Designing a minibinder against HycA

The target is the formate hydrogenlyase regulatory protein HycA from Actinomycetes, or possibly one domain of it.

Target sequence: MRLPDVIPIKYEPDYRTGRIGRHAGGQFFADITGAYQEGVRPGRDWRNQQRIYAVLHLFDEIGHHTGSNLRFTGFRGDSPAAVEAAEQVLSNWLAGLDAVTNCSIGIRPFRVDFDNVVFGLIDETTDDPDEGHGGPWAELYPQRLGFYEPWNGEYDT

Starting binder sequence: SYSKPTVRRLLYVLDQYQIEIDPENQRIFEIMPQLRFLNLPKEEKNQLVDELVELVKERYPELAEEIDKVLNQ

Here is the predicted structure of the unmutated complex.
């Protein structure tokens, strides 16, 4: 079995998908998230290893990725300042979009490598029953939100 | 062996409990981000989950029943 071409993501203002929807140019996914660079193994000093990013992914009306704005604003150990800086950056980016409406979206898998961090919605389907739930799986990076059957836009965190 | 959804449910339970940041919990806070953010080999994942569960049950025995429900469905 394989992923559907378009993966629904449910708008949930009180959870992890509270800044997604439509604008005049198509669809968007906005977030502020922690991330680790590839090869980093979190340890006791994880707050100085976890980077905070402002994230804005843009898509056309049928879910193809058209671009991303990504900004490192500090480490988790620098919070609240790092998070506040990311909020300001994201607010400025969203102000540049016309006709913004928050709603559920439908997007296709995509990958962006930036700062040695993976961003995107990536097919992680596996045949190994010990690794997955026995079916197709899409993972949103770096947040690690998992999407799977019945493809109603809900996700595991 | 622990599936990805099972591990995520476990981590959610621990996040909601708001375990104290103190020296006795250092290993707990080392394990949780590895399970959350890394694509670990199966054997390492299982060993880390077992270690995490043991540490949490020792320190917070009131969580044992909820943890067992998550791990055993």
């Amino acid at each position: 079995m394989r992923l559907p071409d378009v993966i629904p993501i449910k708008y949930e203002p009180d959870y992890r998908t509270g800044r997604i929807g439509r604008h005049a140019g198509g669809q968007f996914f906005a977030d502020i998230t922690g991330a680790y660079q590839e090869g980093v193994r979190p340890g006791r000093d994880w707050r100085n290893q976890q980077r905070i990013y402002a994230v804005l992914h843009l898509f056309d009306e049928i879910g193809h990725h058209t671009g991303s704005n990504l900004r490192f604003t500090g480490f988790r150990g620098d919070s609240p300042a790092a998070v506040e800086a990311a909020e300001q950056v994201l607010s400025n980016w969203l102000a540049g979009l016309d006709a913004v409406t928050n709603c559920s979206i439908g997007i296709r898998p995509f990958r962006v490598d930036f700062d040695n961090v993976v961003f995107g919605l990536i097919d992680e389907t596996t045949d190994d029953p010990d690794e997955g739930h026995g079916g197709p799986w899409a993972e949103l990076y770096p947040q690690r939100l998992g999407f799977y059957e019945p493809w109603n836009g809900e996700y595991d965190t | 062996s622990y599936s990805k959804p099972t591990v995520r449910r476990l981590l959610y339970v621990l996040d909601q409990y708001q375990i104290e940041i103190d020296p006795e919990n250092q290993r707990i806070f080392e394990i949780m981000p590895q399970l959350r953010f890394l694509n670990l080999p199966k054997e390492e994942k299982n060993q880390l989950v077992d270690e995490l569960v043991e540490l949490v049950k020792e320190r917070y025995p009131e969580l044992a029943e909820e943890i067992d429900k998550v791990l055993n469905q």

All structures and binding outcomes described here are computed rather than measured.

The first trial makes D15F/Q26E/R36K. In the starting binder, Asp15 has no steady partner, Gln26 rests on target Arg44, and Arg36 hydrogen-bonds to the backbone of target Thr157. With these mutations the predicted interaction is reinforced, and the variant becomes the parent for further changes. Binder Glu26 forms a salt bridge with target Arg44, Lys36 adds packing and a backbone hydrogen bond at target Arg144, and Phe15 remains unengaged. Either strengthened site could explain the gain.

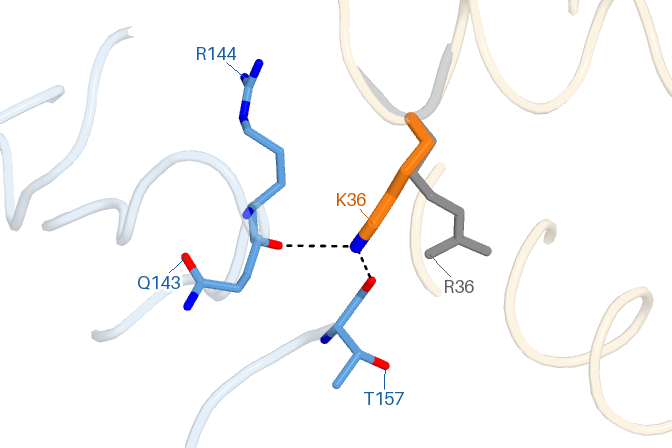
R36K beside target Gln143, Arg144 and Thr157, with the old side chain gray, the new one orange and target residues blue. In every panel, a dashed line is a polar contact in that particular model; some don't hold up in repeat predictions, and the text doesn't count them.

In I21M/E30H/L48F, binder Glu30 starts against target Gly43, while Ile21 and Leu48 graze target Arg47 and Arg41, respectively. Once mutated, the binder is predicted to bind more loosely, so the parent stays. Met21 settles on target Arg47, but His30 makes little contact and binder Gln34 loses its hold on target Pro42. Loosening the grip on this target loop probably outweighs the added packing.

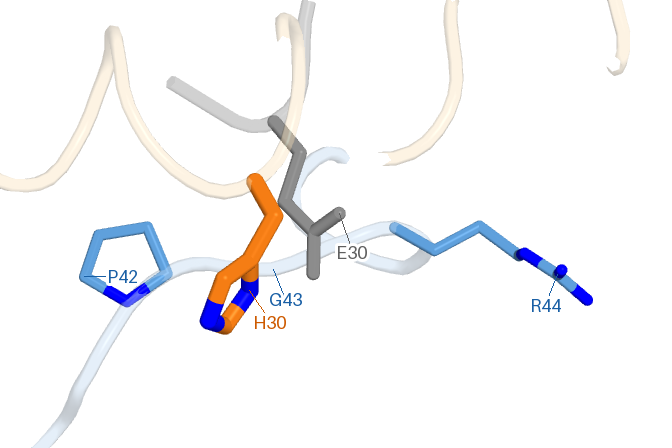
E30H beside target Pro42, Gly43 and Arg44.

F29Y/P33E replaces a phenylalanine that brushes target Trp46 and a proline lying on target Pro42. This variant's predicted affinity is higher, and it becomes the parent. Glu33 keeps the Pro42 contact, reaches target Trp46 and hydrogen-bonds to target Tyr36 and Gln50, whereas Tyr29 touches only lightly. The new hydrogen bonds are a plausible cause, and removing proline may also steady the binder's second helix.

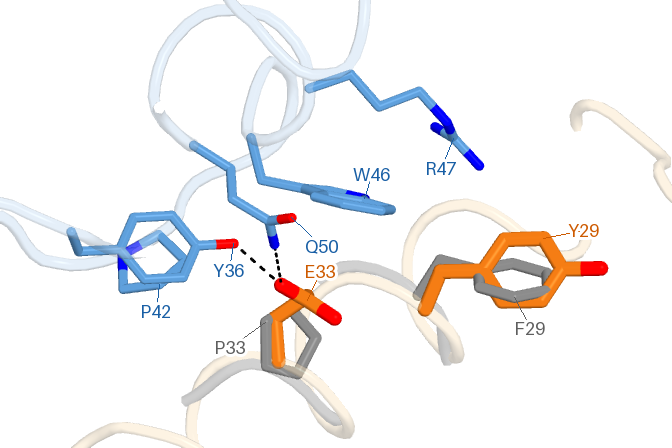
P33E and F29Y among target Tyr36, Pro42, Trp46 and Gln50.

Next comes R8F/Y12R/L38M. Binder Arg8 pairs with target Glu139 but lies near the like-charged target Arg144; Tyr12 skims target Tyr15 and Thr157, and Leu38 covers target Arg41 and Pro42. If these mutations are made, the binder is expected to bind better, and all are carried forward. Phe8 nestles among target Trp137, Glu139, Arg144, Asp156 and Thr157. Arg12 pairs with target Glu12, lies against Tyr15 and Thr157, and hydrogen-bonds to the Tyr155 backbone. Binder Met38 keeps the leucine's contacts. The first helix seems to profit from placing a ring in a broad pocket and moving its positive charge away from target Arg144.

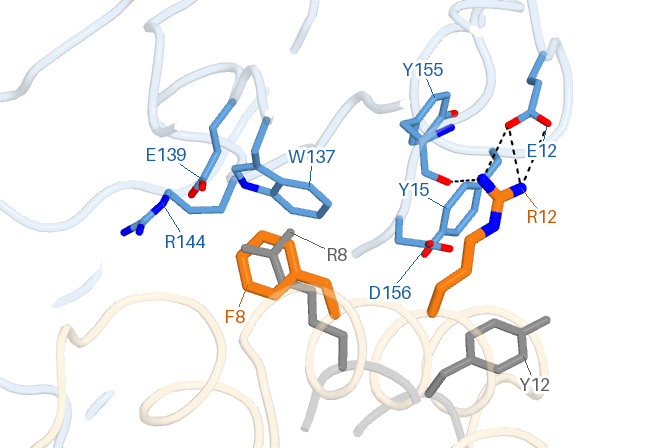
R8F and Y12R among target Glu12, Tyr15, Trp137, Glu139, Arg144 and Asp156.

Y29S/E30S shortens binder Tyr29, now seated on target Trp46, and Glu30, which lies along target Gly43 and Arg44. For this pair, predicted binding is lower, and the parent is retained. Both serines form hydrogen bonds, but position 30 loses its packing, suggesting that small polar groups cannot replace the surface that longer side chains cover.

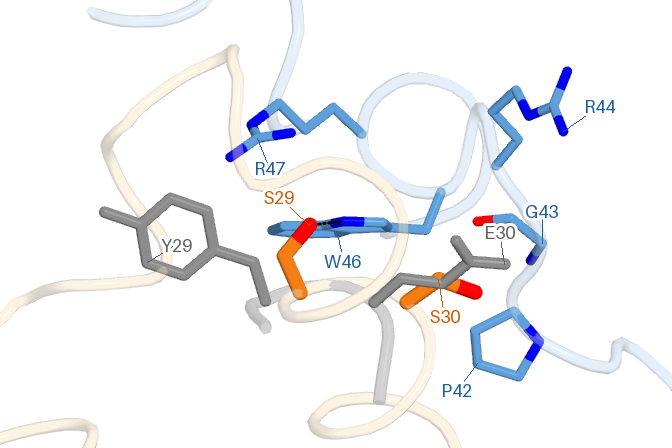
E30S and Y29S beside target Gly43, Arg44 and Trp46.

K4I/F8N/R12K alters binder Lys4, which touches target Trp137 and pairs with Glu139, along with the binder's well-packed Phe8 and Arg12. In the calculations, this appears to compromise binding, and it is set aside. Ile4 shifts to target Gly132 and His133, Asn8 scarcely reaches the target, and Lys12 holds only a salt bridge to target Asp156. The reduced packing along the first helix is a likely cause.

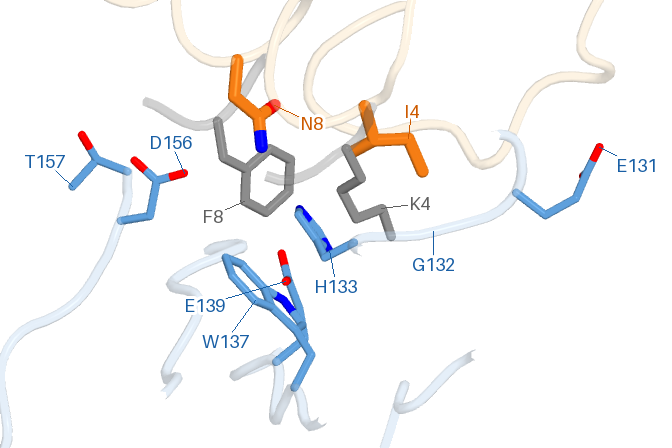
F8N and K4I near target His133, Trp137, Glu139 and Asp156.

Before P5K/Q16K/E20P/F37Y, binder Pro5 meets target His133 and Trp137, Gln16 meets target Tyr15, Glu20 has no steady partner, and Phe37 rests on target Tyr36 and Arg144. Owing to these mutations, the modelled interaction is reinforced, giving a new parent. Lys5 spans target Trp137 and Tyr148, while contacts at the other mutated positions are unchanged. Lysine's reach may help, but the contacts do not clearly explain the gain.

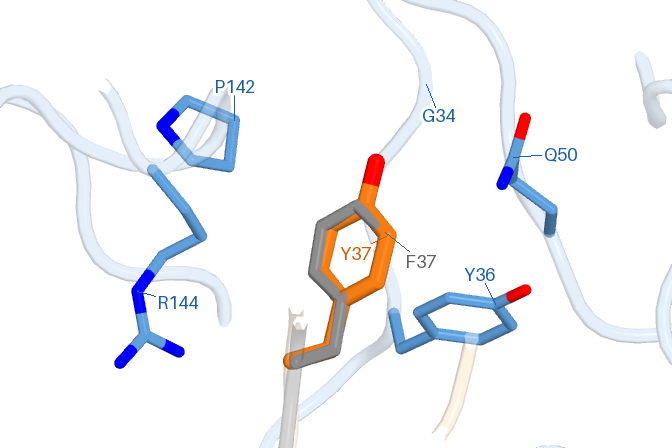
F37Y beside target Gly34, Tyr36 and Arg144.

K4P/E33K/E44S changes binder Lys4, paired with target Glu139; Glu33, bonded to target Tyr36 and Gln50; and Glu44, paired with target Arg41. Once mutated, the binder is predicted to bind far more loosely, and the parent stands. The variant cannot be placed reliably, so its contacts are unknown. Proline may disturb the first helix, and the acids may be missed beside the target's arginine-rich loop.

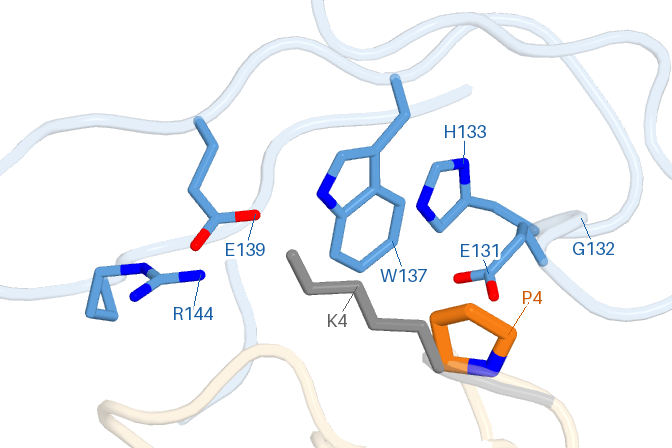
K4P, with the variant laid onto the parent's pose, near target His133, Trp137 and Glu139.

R9T/E30W/M38E replaces binder Arg9, which engages target Tyr148 and Asp156, and binder Glu30 and Met38, which line the target loop from Arg41 to Arg44. The variant's predicted affinity is similar, and the parent stays. Thr9 hydrogen-bonds to target Asp156, Trp30 preserves the loop packing, and Glu38 adds a salt bridge to target Arg41. Gains and losses may cancel.

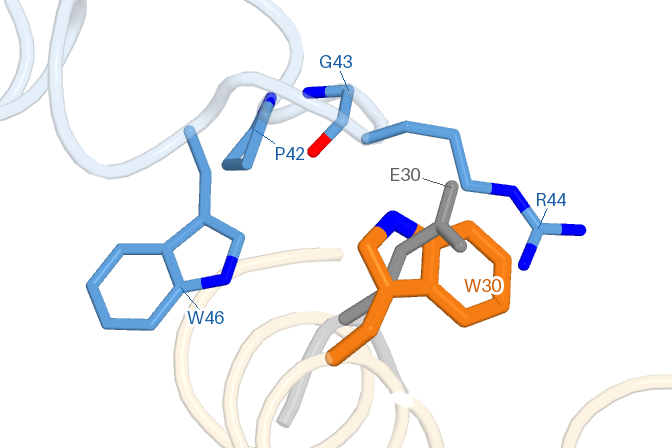
E30W beside target Pro42, Gly43, Arg44 and Trp46.

In L11K/E26S, binder Leu11 initially grazes target Thr157, and Glu26 pairs with target Arg44. With both changes, the binder is expected to bind far worse, and neither is kept. Ser26 loses the salt bridge, Lys11 gains nothing, and binder Lys5 and Phe8 come away from target Trp137. Besides the missing charge pair, a lysine replacing a possibly buried leucine could unsettle the first helix.

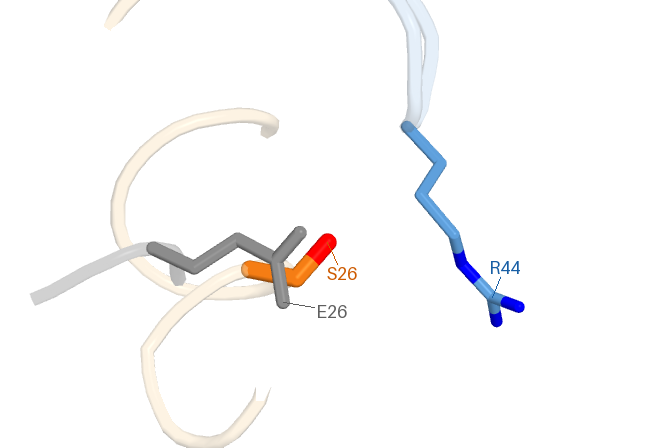
E26S beside target Arg44.

S3A/R12M/E44D alters binder Ser3, which skims target Gly132; Arg12, now engaging target Tyr15, Tyr155, Asp156 and Thr157; and Glu44, the partner of target Arg41. For this set, computed binding is much lower, leaving the parent in place. Met12 makes only glancing contact, and Ala3 and Asp44 have no steady partners. Methionine lacks arginine's charge and hydrogen-bond donors, while aspartate is probably too short to reach target Arg41.

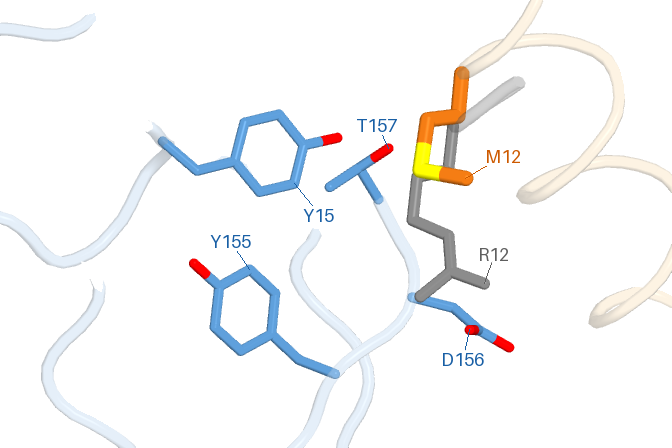
R12M near target Tyr15, Tyr155, Asp156 and Thr157.

F8L/E33Y exchanges the ring lying between target Trp137 and Arg144 and the glutamate bonded to target Tyr36 and Gln50. As modelled, the pair appears to compromise binding and is dropped. Leu8 no longer reaches target Glu139 or Arg144, and Tyr33 retains the packing but not the hydrogen bonds. Either loss could account for the decline.

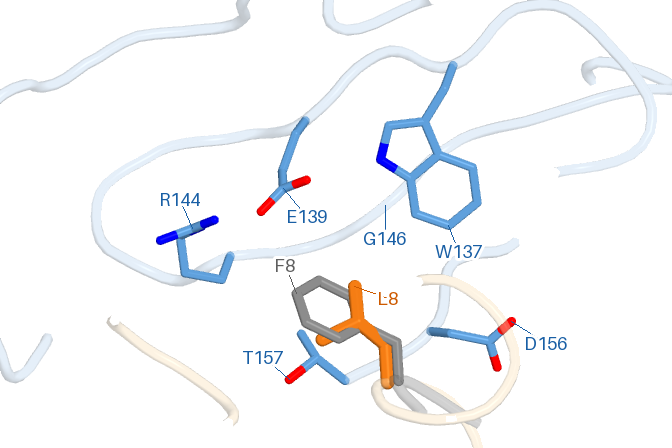
F8L among target Trp137, Glu139, Arg144, Asp156 and Thr157.

R12K/K16Q/Y29L/M38L changes binder Arg12 at the target's C-terminus, Lys16 on target Tyr15, Tyr29 on target Trp46, and Met38 on target Arg41 and Pro42. Due to these mutations, the predicted interaction is undermined, and the parent remains. Leu38 preserves its contacts, but the other three positions largely disengage. Since Lys12 keeps the charge, arginine's longer reach and flat guanidinium group may matter there.

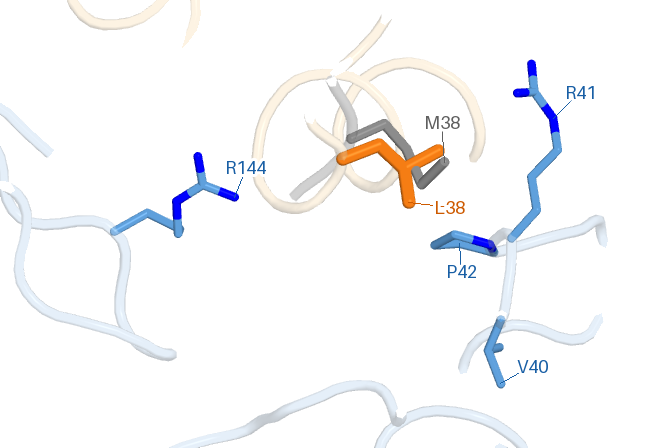
M38L beside target Val40, Arg41, Pro42 and Arg144.

I21E/E30I replaces an isoleucine that brushes target Arg47 and the glutamate along target Gly43 and Arg44. Once they are exchanged, the binder is predicted to bind about as before, and the parent is kept. Glu21 forms a salt bridge with target Arg47, while Ile30 keeps the packing without the backbone hydrogen bond. Position 30 appears to need surface contact more than charge, although the new bridge could mask a loss.

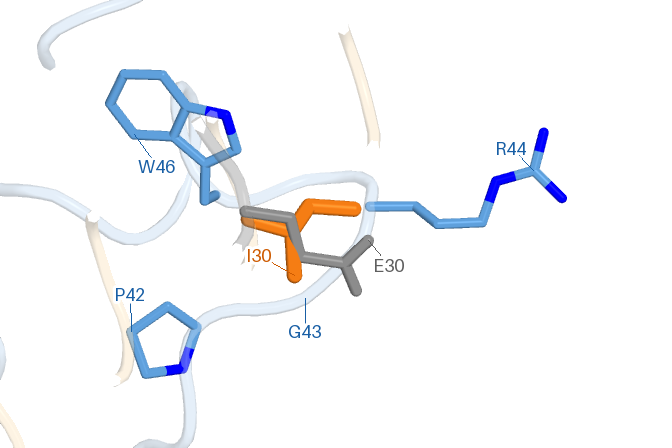
E30I beside target Pro42, Gly43, Arg44 and Trp46.

K4Q/R12H/K36Y replaces binder Lys4 and Arg12, paired with target Glu139 and Asp156, and binder Lys36, which rests on target Arg144 and bonds to the Gln143 backbone. Predicted affinity is far lower, and the parent stays. No dependable binding arrangement emerges. Giving up both salt bridges may release the first helix.

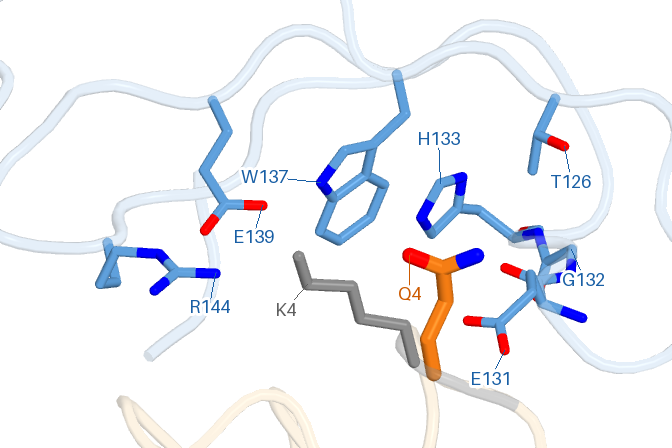
K4Q, with the variant laid onto the parent's pose, near target His133, Trp137 and Glu139.

Before Y29L/K36D/Y37L/K42Y, binder Tyr29 meets target Trp46, binder Lys36 and Tyr37 both meet target Arg144, and Lys42 pairs with target Asp130. If these mutations are made, the binder is expected to bind far worse, so they are discarded. It sits differently on the target, with Leu37 against target Arg76, Tyr42 against target Gly132, and little contact from positions 29 and 36. The original arrangement probably depends on some of the replaced side chains.

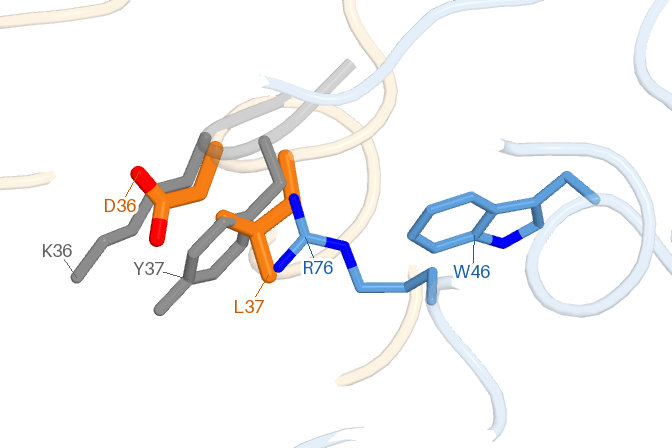
Y37L and K36D, with the parent laid onto the new pose, shown with target Trp46 and Arg76.

K4E/Q34G/M38A reverses the charge facing target Glu139 and trims binder Gln34 and Met38, which both hold target Arg41 and Pro42. For this variant, predicted binding is much lower, and the parent is retained. Its placement is too uncertain to assign contacts. Repulsion from target Glu139 and lost cover of the loop are both plausible causes.

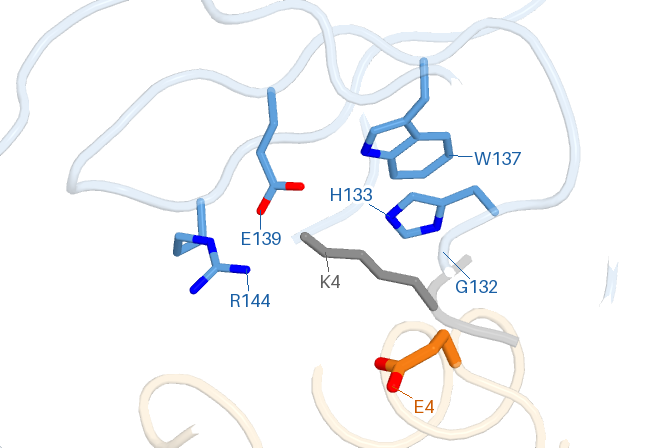
K4E near target His133, Trp137, Glu139 and Arg144.

The best design is therefore the parent established by P5K/Q16K/E20P/F37Y, which also carries D15F/Q26E/R36K, F29Y/P33E and R8F/Y12R/L38M. It is predicted to bind far better than the starting binder, with a confidently modelled interface.

Final binder sequence: SYSKKTVFRLLRVLFKYQIPIDPENERIYEIMEQLKYMNLPKEEKNQLVDELVELVKERYPELAEEIDKVLNQ

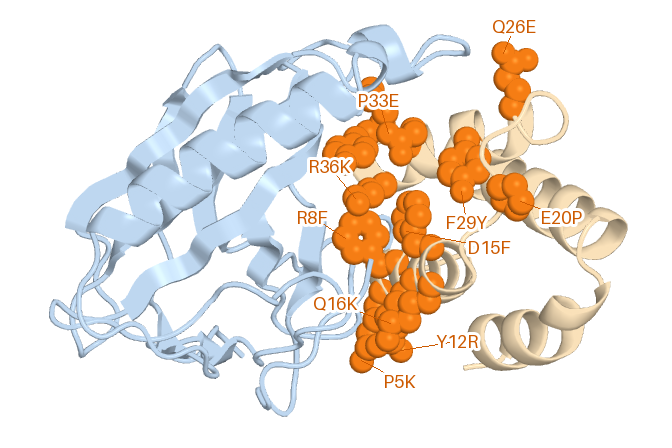
The final complex, with the target pale blue, the binder pale orange and side chains that differ from the start as orange spheres.

The predictions favor a binder that holds two regions of HycA, though the mutations come in groups and each residue's share is inferred. On the first helix, they favor an aromatic ring at position 8 between target Trp137 and Arg144, flanked by basic residues: Lys4 for target Glu139, Lys5 for target Trp137 and Tyr148, and binder Arg9 and Arg12 for target Asp156. Binder Lys36 and an aromatic residue at 37 also cover target Arg144.

Along the target's arginine-rich loop, they favor glutamates at binder positions 26 and 44, and another at 33 to hydrogen-bond to target Tyr36 and Gln50. Binder Tyr29 covers target Trp46, and Gln34 holds target Arg41 and Pro42. Positions 30 and 38 appear to accept varied side chains provided the packing survives. The predictions argue against shrinking these loop contacts, replacing Phe8 or Arg12 even conservatively, removing the positive charge at position 4, or introducing one at 11 or 33.